# Side-chain replacements in a minibinder for a YCII-related protein

The target is a YCII-related domain-containing protein from Actinomycetes.

Target sequence: MQYSLLLHAPEPGDADVSPEQMASFQTAFDLYAKSLESAGVLVAVDILQPSSASTTVTLRDGNPRVQDGPFAASREQLAGSFVVDVPDLDAAIAWAEKNPGAQYGVIEIRPSAIVYRGGEWITTR

Starting binder sequence: GKSREERERDVAFRLIEVRAAVATAITALDVLKAATDERTARNALRLIKEAFDVLDDIIGEYEDDPDHERFLRAADVVMQDPEMRAALRAYDR

This is the structural model for those sequences.
Amino acid sequence: MQYSLLLHAPEPGDADVSPEQMASFQTAFDLYAKSLESAGVLVAVDILQPSSASTTVTLRDGNPRVQDGPFAASREQLAGSFVVDVPDLDAAIAWAEKNPGAQYGVIEIRPSAIVYRGGEWITTR
Amino acid sequence: GKSREERERDVAFRLIEVRAAVATAITALDVLKAATDERTARNALRLIKEAFDVLDDIIGEYEDDPDHERFLRAADVVMQDPEMRAALRAYDR
């Protein structure tokens, strides 16, 4: 079964993160991604730029709106996603506990309802 | 120099890195134990070594610094694990 591990985290100001702290952060997530791959459960990893780089788009009654910034102003923002294929929720929880982001943010575990792959929609049960 | 608060943040980020390396090494060891093909086993061994190198670098950097006592304790447990050390020695051969 496929699960998304969605990392939500506070976004520190640029002055709050040194190059050394950033390198430690990158090393931790690199090792985590490699551990997912080594276990054969990695589907995808996507680590996002800060929410200040966001653009939102809506189309309401034929009226498009394109706006800079995230959907909602919040202290915690989506920082990345780790998509895994594991047997059950207990396995997904175990991986979420090992995610470095669990120590300073929140890992939201969401099972996939349906996946588009190779031109087809596939139910992941 | 760095303020006390900056050093405390540095330690916190290093703890995140140490925890990731420990978790990775344990995961890779489990993969190695279950491996049925040479490529999977080789990749697991390589990952164990990579995790060990991360821990070794951190330990060396902070070994005599009392602010990093927690890093030394956590890393020492992993580096003294007989199964982990045996896996790393097998990889190097």

All structures and effects on binding described here are computed predictions, not measurements.

## Phe13Glu + Ala51Ser

In the starting design, the initial template, binder Phe13 rests against target Gln21 and Phe25, while Ala51 grazes target Leu31. The new design is a poorer predicted binder. Glu13 keeps both neighbors and hydrogen-bonds to Gln21, and Ser51 remains marginal. A carboxylate probably suits the aromatic Phe25 poorly.

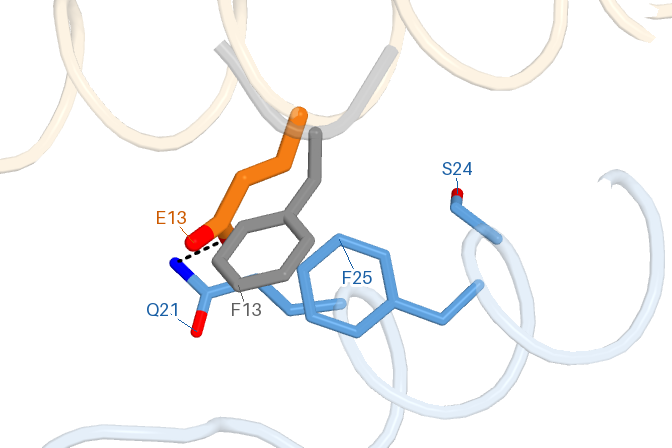
Phe13Glu beside target Gln21, Ser24 and Phe25, with the old side chain gray, the new one orange and target residues blue. Throughout, dashed lines are the polar contacts of just the one model drawn; the text counts only contacts that most of the models share.

## Ala12Phe + Thr24Ala

Binder Ala12 has no lasting target contact; Thr24 touches target Leu31 and Ser35 and hydrogen-bonds to the Leu31 backbone. The pair is predicted to be beneficial, and this design becomes the template. Phe12 reaches target Tyr104, while Ala24 retains only Leu31. Binder Arg9 and Arg19 gain hydrogen bonds to the target's Asp16 backbone and Gln103, respectively. Aromatic packing may outweigh the lost bond, though either replacement could be responsible.

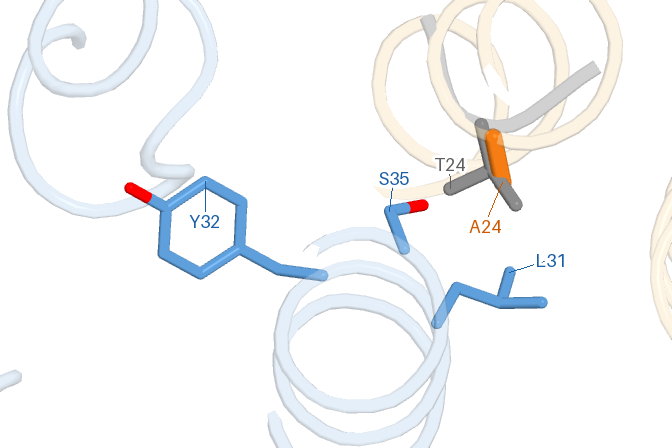
Thr24Ala with target Leu31, Tyr32 and Ser35.

## Ile16Trp + Ala21Ile

Binder Ile16 lies against target Gln103 and Tyr104, and Ala21 just brushes target Leu31. This design is a much poorer predicted binder. It cannot be placed reliably on the target, perhaps because one or both larger side chains crowd the interface.

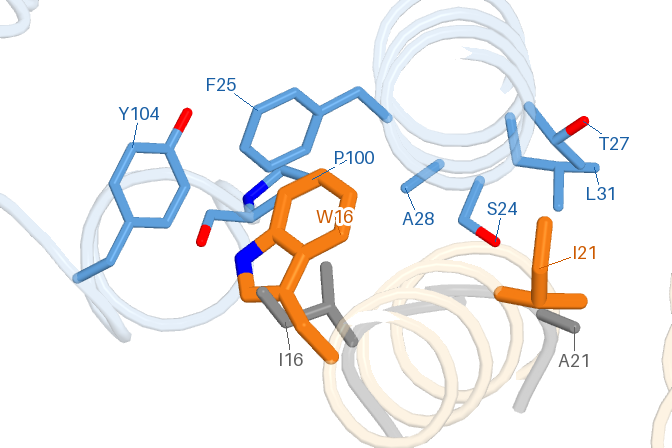
Ile16Trp + Ala21Ile overlaid on the template's pose, with target Ser24, Phe25, Thr27, Ala28, Leu31, Pro100 and Tyr104.

## Phe13Thr + Arg19His + Val31Trp

Binder Phe13 meets target Gln21 and Phe25, Arg19 bonds to target Gln103, and Val31 covers target Ser38 and Ala39. The combination is predicted to be very harmful. Yet those contacts persist, His19 adds target Lys98, and Trp31 hydrogen-bonds to the Ser38 backbone. The contacts do not explain the decline.

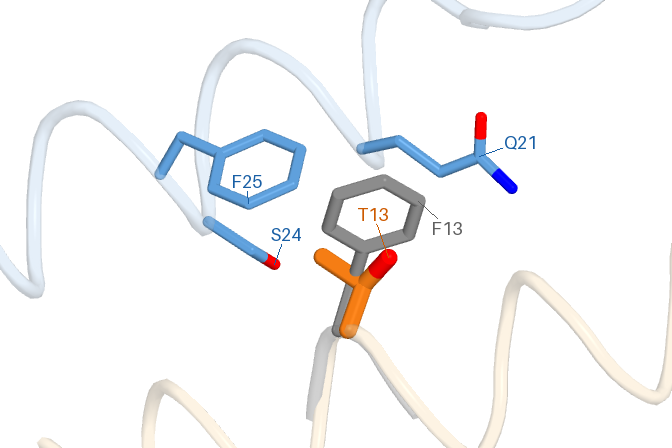
Phe13Thr with target Gln21, Ser24 and Phe25.

## Arg9His + Ala20Phe

Binder Arg9 hydrogen-bonds to the backbone of target Asp16, and Ala20 sits against target Ala28. These replacements are predicted to be strongly deleterious, and no dependable pose emerges. Alanine facing alanine suggests a close approach with little room for a phenyl ring.

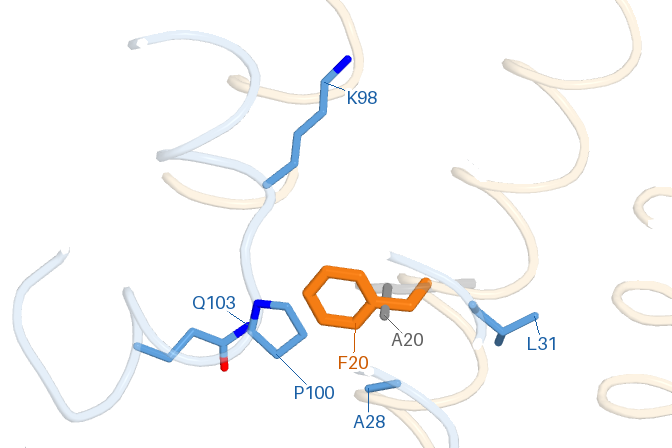
Ala20Phe with target Ala28, Leu31, Lys98, Pro100 and Gln103.

## Ala21Met + Val31Gly

Binder Ala21 lightly touches target Leu31, while Val31 contacts target Ser38 and Ala39. The result is a far poorer predicted binder, with an uncertain binding position. Methionine may crowd the interface, while glycine removes nonpolar surface and may loosen the helix.

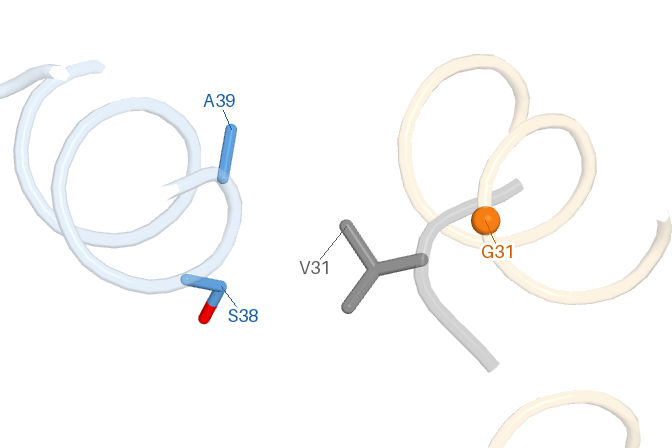
Val31Gly with target Ser38 and Ala39.

## Ile16Gln + Ala20Arg + Glu50Asp

Binder Ile16 contacts target Gln103 and Tyr104, and Ala20 faces target Ala28. Glu50 forms a salt bridge with target Lys34, near the like-charged Asp30. The set is predicted to be highly harmful. With no reliable pose, the cause is unclear: lost hydrophobic packing, bulk at position 20 and aspartate's shorter reach are all plausible.

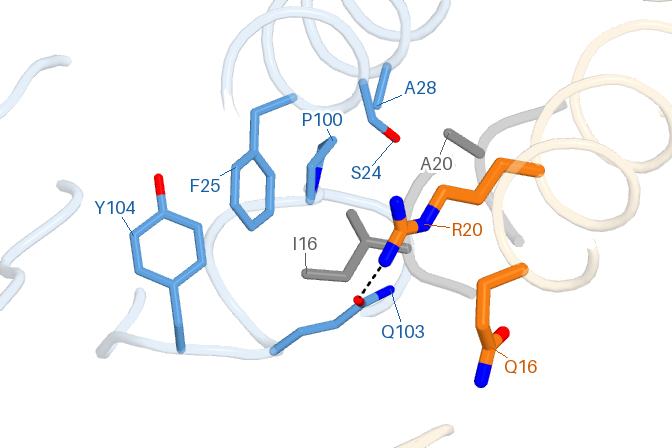
Ala20Arg and Ile16Gln with target Ser24, Phe25, Ala28, Pro100, Gln103 and Tyr104.

## Arg9Ile + Phe12Arg + Thr27Asp

Binder Arg9 bonds to the target's Asp16 backbone, Phe12 meets target Tyr104, and Thr27 touches target Ser35 and Trp95. This design is a poorer predicted binder. Asp27 trades Ser35 for a salt bridge with target Lys98, but Ile9 only grazes target Gln21 and Arg12 finds no stable partner. Binder Ile16 also loses Tyr104, and Arg19 its bond to target Gln103. The salt bridge apparently cannot offset these losses.

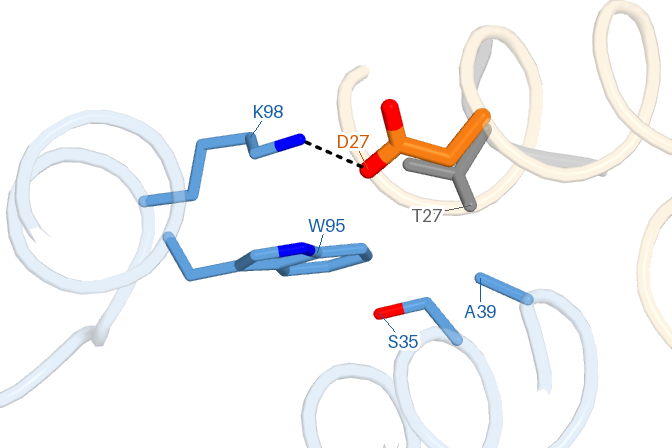
Thr27Asp with target Ser35, Ala39, Trp95 and Lys98.

## Glu6Asn + Arg19Ala + Ala24Glu

Binder Glu6 skims target Gln21, Arg19 bonds to target Gln103, and Ala24 contacts target Leu31. The replacements are predicted to be deleterious. Asn6 stays peripheral, Ala19 hardly reaches Gln103, and Glu24 adds hydrogen bonding to target Ser35. Binder Ala20 gains Leu31, but Thr27 and Val31 lose target Trp95 and Ala39, respectively, suggesting that the longer Glu24 shifts the helix.

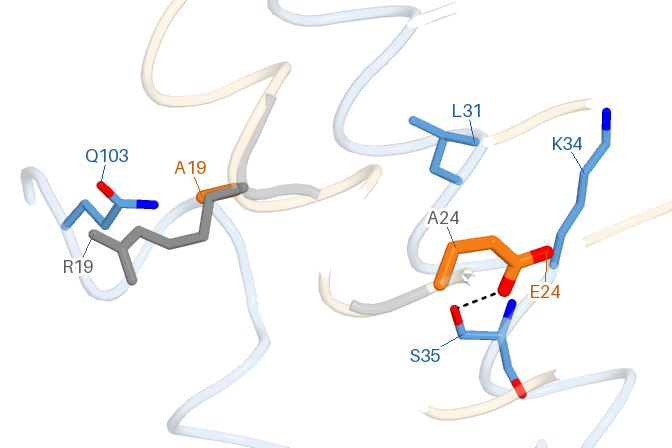
Ala24Glu and Arg19Ala with target Leu31, Lys34, Ser35 and Gln103.

## Phe13Gln + Thr27Ala

Binder Phe13 adjoins target Gln21 and Phe25; Thr27 adjoins target Ser35 and Trp95. A poorer predicted binder results. Gln13 exchanges Gln21 for target Ser24, Ala27 keeps only Trp95, and binder Arg19 loses its bond to target Gln103. Polarity beside Phe25 may again be costly, as may the smaller residue at 27.

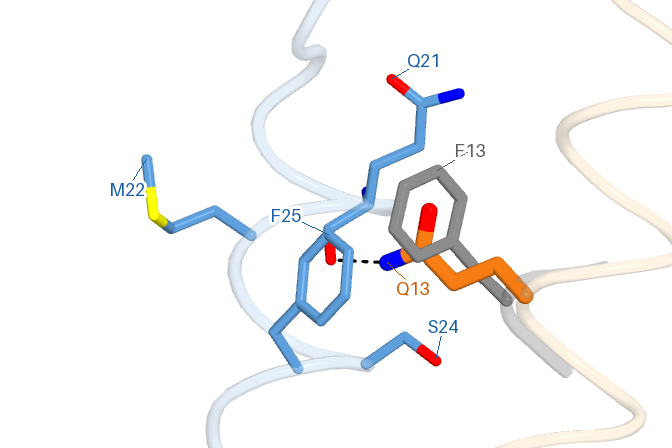
Phe13Gln with target Gln21, Met22, Ser24 and Phe25.

## Phe12Leu + Arg14Ala + Thr27Pro

Binder Phe12 contacts target Tyr104, Arg14 hydrogen-bonds to target Ser24, and Thr27 meets target Ser35 and Trp95. The combination is predicted to be severely harmful. Leu12 and Ala14 disengage, and Pro27 retains only Trp95. Binder Arg9 and Asp10 lose their hydrogen bonds to the target, and Ile16 loses Tyr104. Proline may distort the helix, compounding the direct losses.

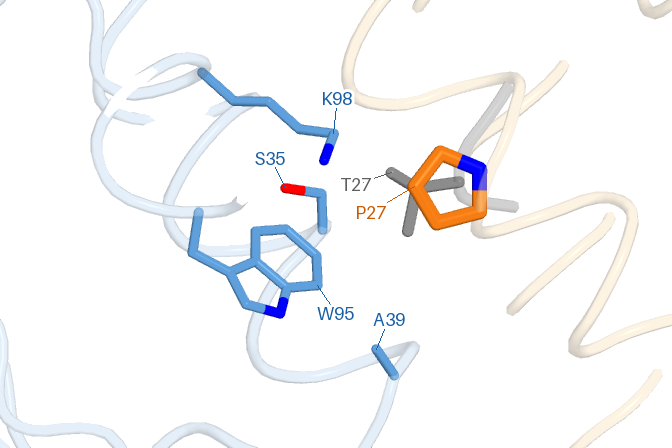
Thr27Pro with target Ser35, Ala39, Trp95 and Lys98.

## Arg9Ile + Glu38Pro

Binder Arg9 bonds to the target's Asp16 backbone, whereas Glu38 has no regular partner on the target. The pair is predicted to be deleterious. Ile9 merely brushes target Gln21, Pro38 stays out of contact, and binder Arg19 loses its bond to target Gln103. Lost hydrogen bonding or proline's effect on the second helix could be responsible.

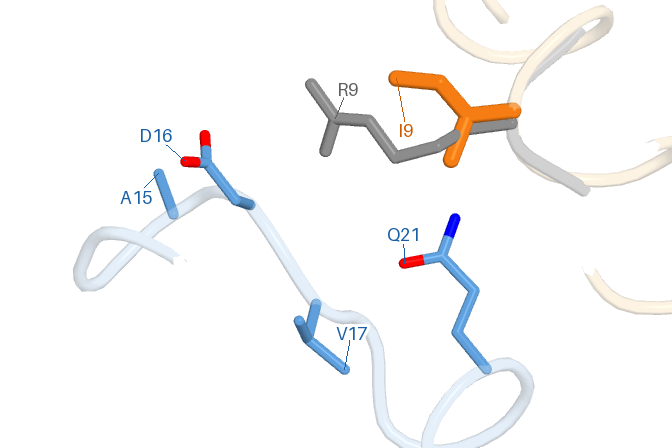
Arg9Ile with target Ala15, Asp16, Val17 and Gln21.

## Phe13Thr + Leu47Ser

Binder Phe13 lies on target Gln21 and Phe25, and Leu47 on target Lys34 and Ser35. This design is a much poorer predicted binder and has no well-defined pose. Small polar side chains probably strip useful hydrophobic surface from both helices.

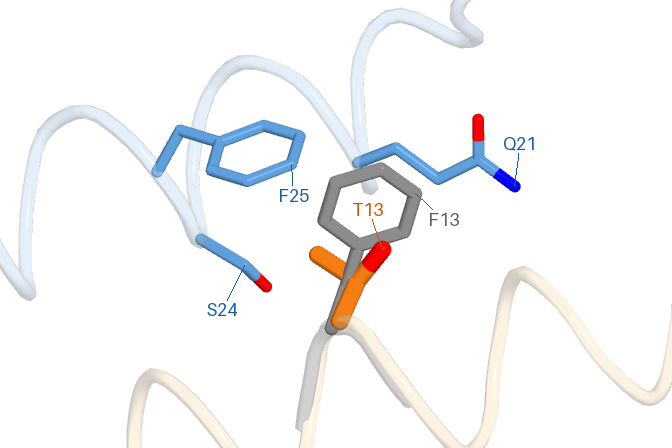
Phe13Thr with target Gln21, Ser24 and Phe25.

## Ala23Ile + Ala51Gly

Binder Ala23 and Ala51 make only glancing contact with target Lys98 and Leu31, respectively. The design is a far better predicted binder and becomes the template. Ile23 packs against Lys98, while Gly51 leaves the interface. Binder Ala20 gains Leu31, Thr27 loses target Trp95, and Arg19 moves from target Gln103 to bond with the Glu97 backbone. Isoleucine plausibly suits lysine's hydrocarbon stem, although glycine may also help the binder settle.

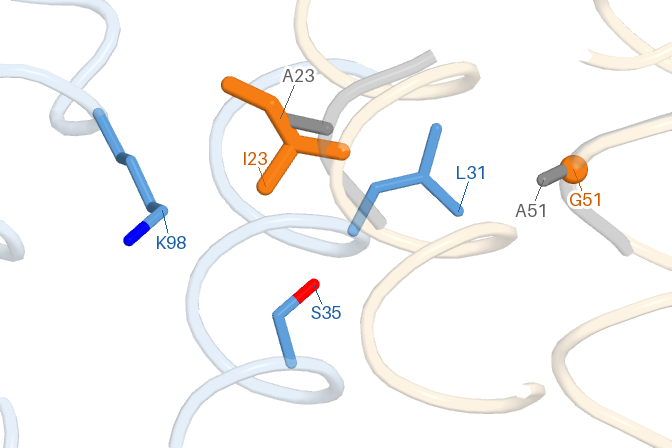
Ala23Ile + Ala51Gly with target Leu31, Ser35 and Lys98.

## Arg9Ile + Phe13Ile + Arg93Gln

Binder Arg9 now only grazes target Asp16 and Gln21, Phe13 contacts target Gln21 and Phe25, and Arg93 has no steady partner. The set is predicted to be helpful, giving a new template. Ile13 preserves both contacts, Ile9 skims Gln21, and Gln93 remains unengaged. Position 13 stays hydrophobic, and Arg9 no longer has a bond to lose, which may explain tolerance but not the gain.

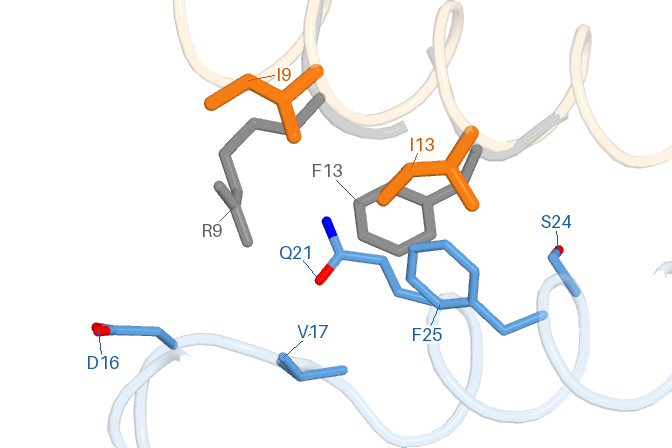
Phe13Ile and Arg9Ile with target Asp16, Val17, Gln21, Ser24 and Phe25.

## Arg19Asp + Leu47Glu

Binder Arg19 bonds to the target's Glu97 backbone, and Leu47 rests on target Lys34. The replacements are predicted to be harmful, so the template stays. Asp19 and Glu47 instead hydrogen-bond to target Gln103 and Ser38, respectively. These bonds apparently fail to replace arginine's reach and leucine's packing.

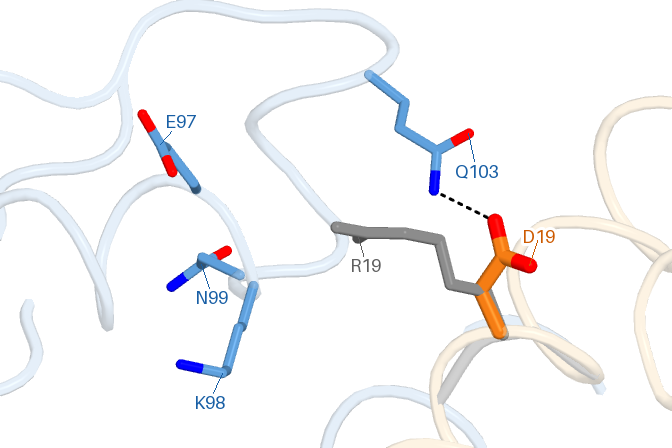
Arg19Asp with target Glu97, Lys98, Asn99 and Gln103.

## What the predictions favor

The best design carries Arg9Ile + Ala12Phe + Phe13Ile + Ala23Ile + Thr24Ala + Ala51Gly + Arg93Gln. It is a far better predicted binder than the start, with a confidently modelled interface.

Final binder sequence: GKSREEREIDVFIRLIEVRAAVIAAITALDVLKAATDERTARNALRLIKEGFDVLDDIIGEYEDDPDHERFLRAADVVMQDPEMRAALRAYDQ

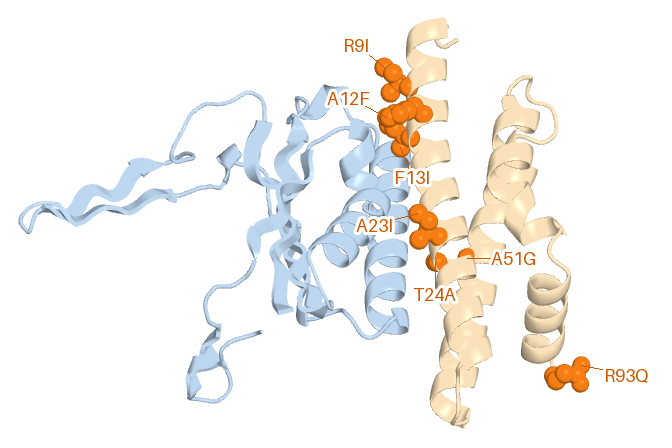
The final complex, with the target pale blue, the binder pale orange and side chains that differ from the start as orange spheres.

Because replacements come in groups, individual preferences are inferences. The binder's first helix carries most of the interface. There the predictions favor hydrophobic side chains: Phe12 and Ile16 against target Gln103 and Tyr104, Ile13 against target Phe25, and Ile23 along target Lys98. They favor small residues at binder positions 20, 21 and 24, near target Ala28 and Leu31, and retaining binder Thr27 and Val31 against target Ser35 and Ser38.

Polar contacts complete this face: binder Asp10 bonds to target Gln21, Arg14 and Glu17 to target Ser24, and Arg19 to the target's Glu97 backbone. On the second helix, binder Leu47 and Glu50 engage target Lys34 through packing and a salt bridge, while Val54 covers target Thr27 and Leu31.

The predictions argue against bulk at binder positions 20 and 21, polar residues at 13 and 47, and proline in the helices. A new hydrogen bond or salt bridge is not expected to help when it comes at the cost of existing packing.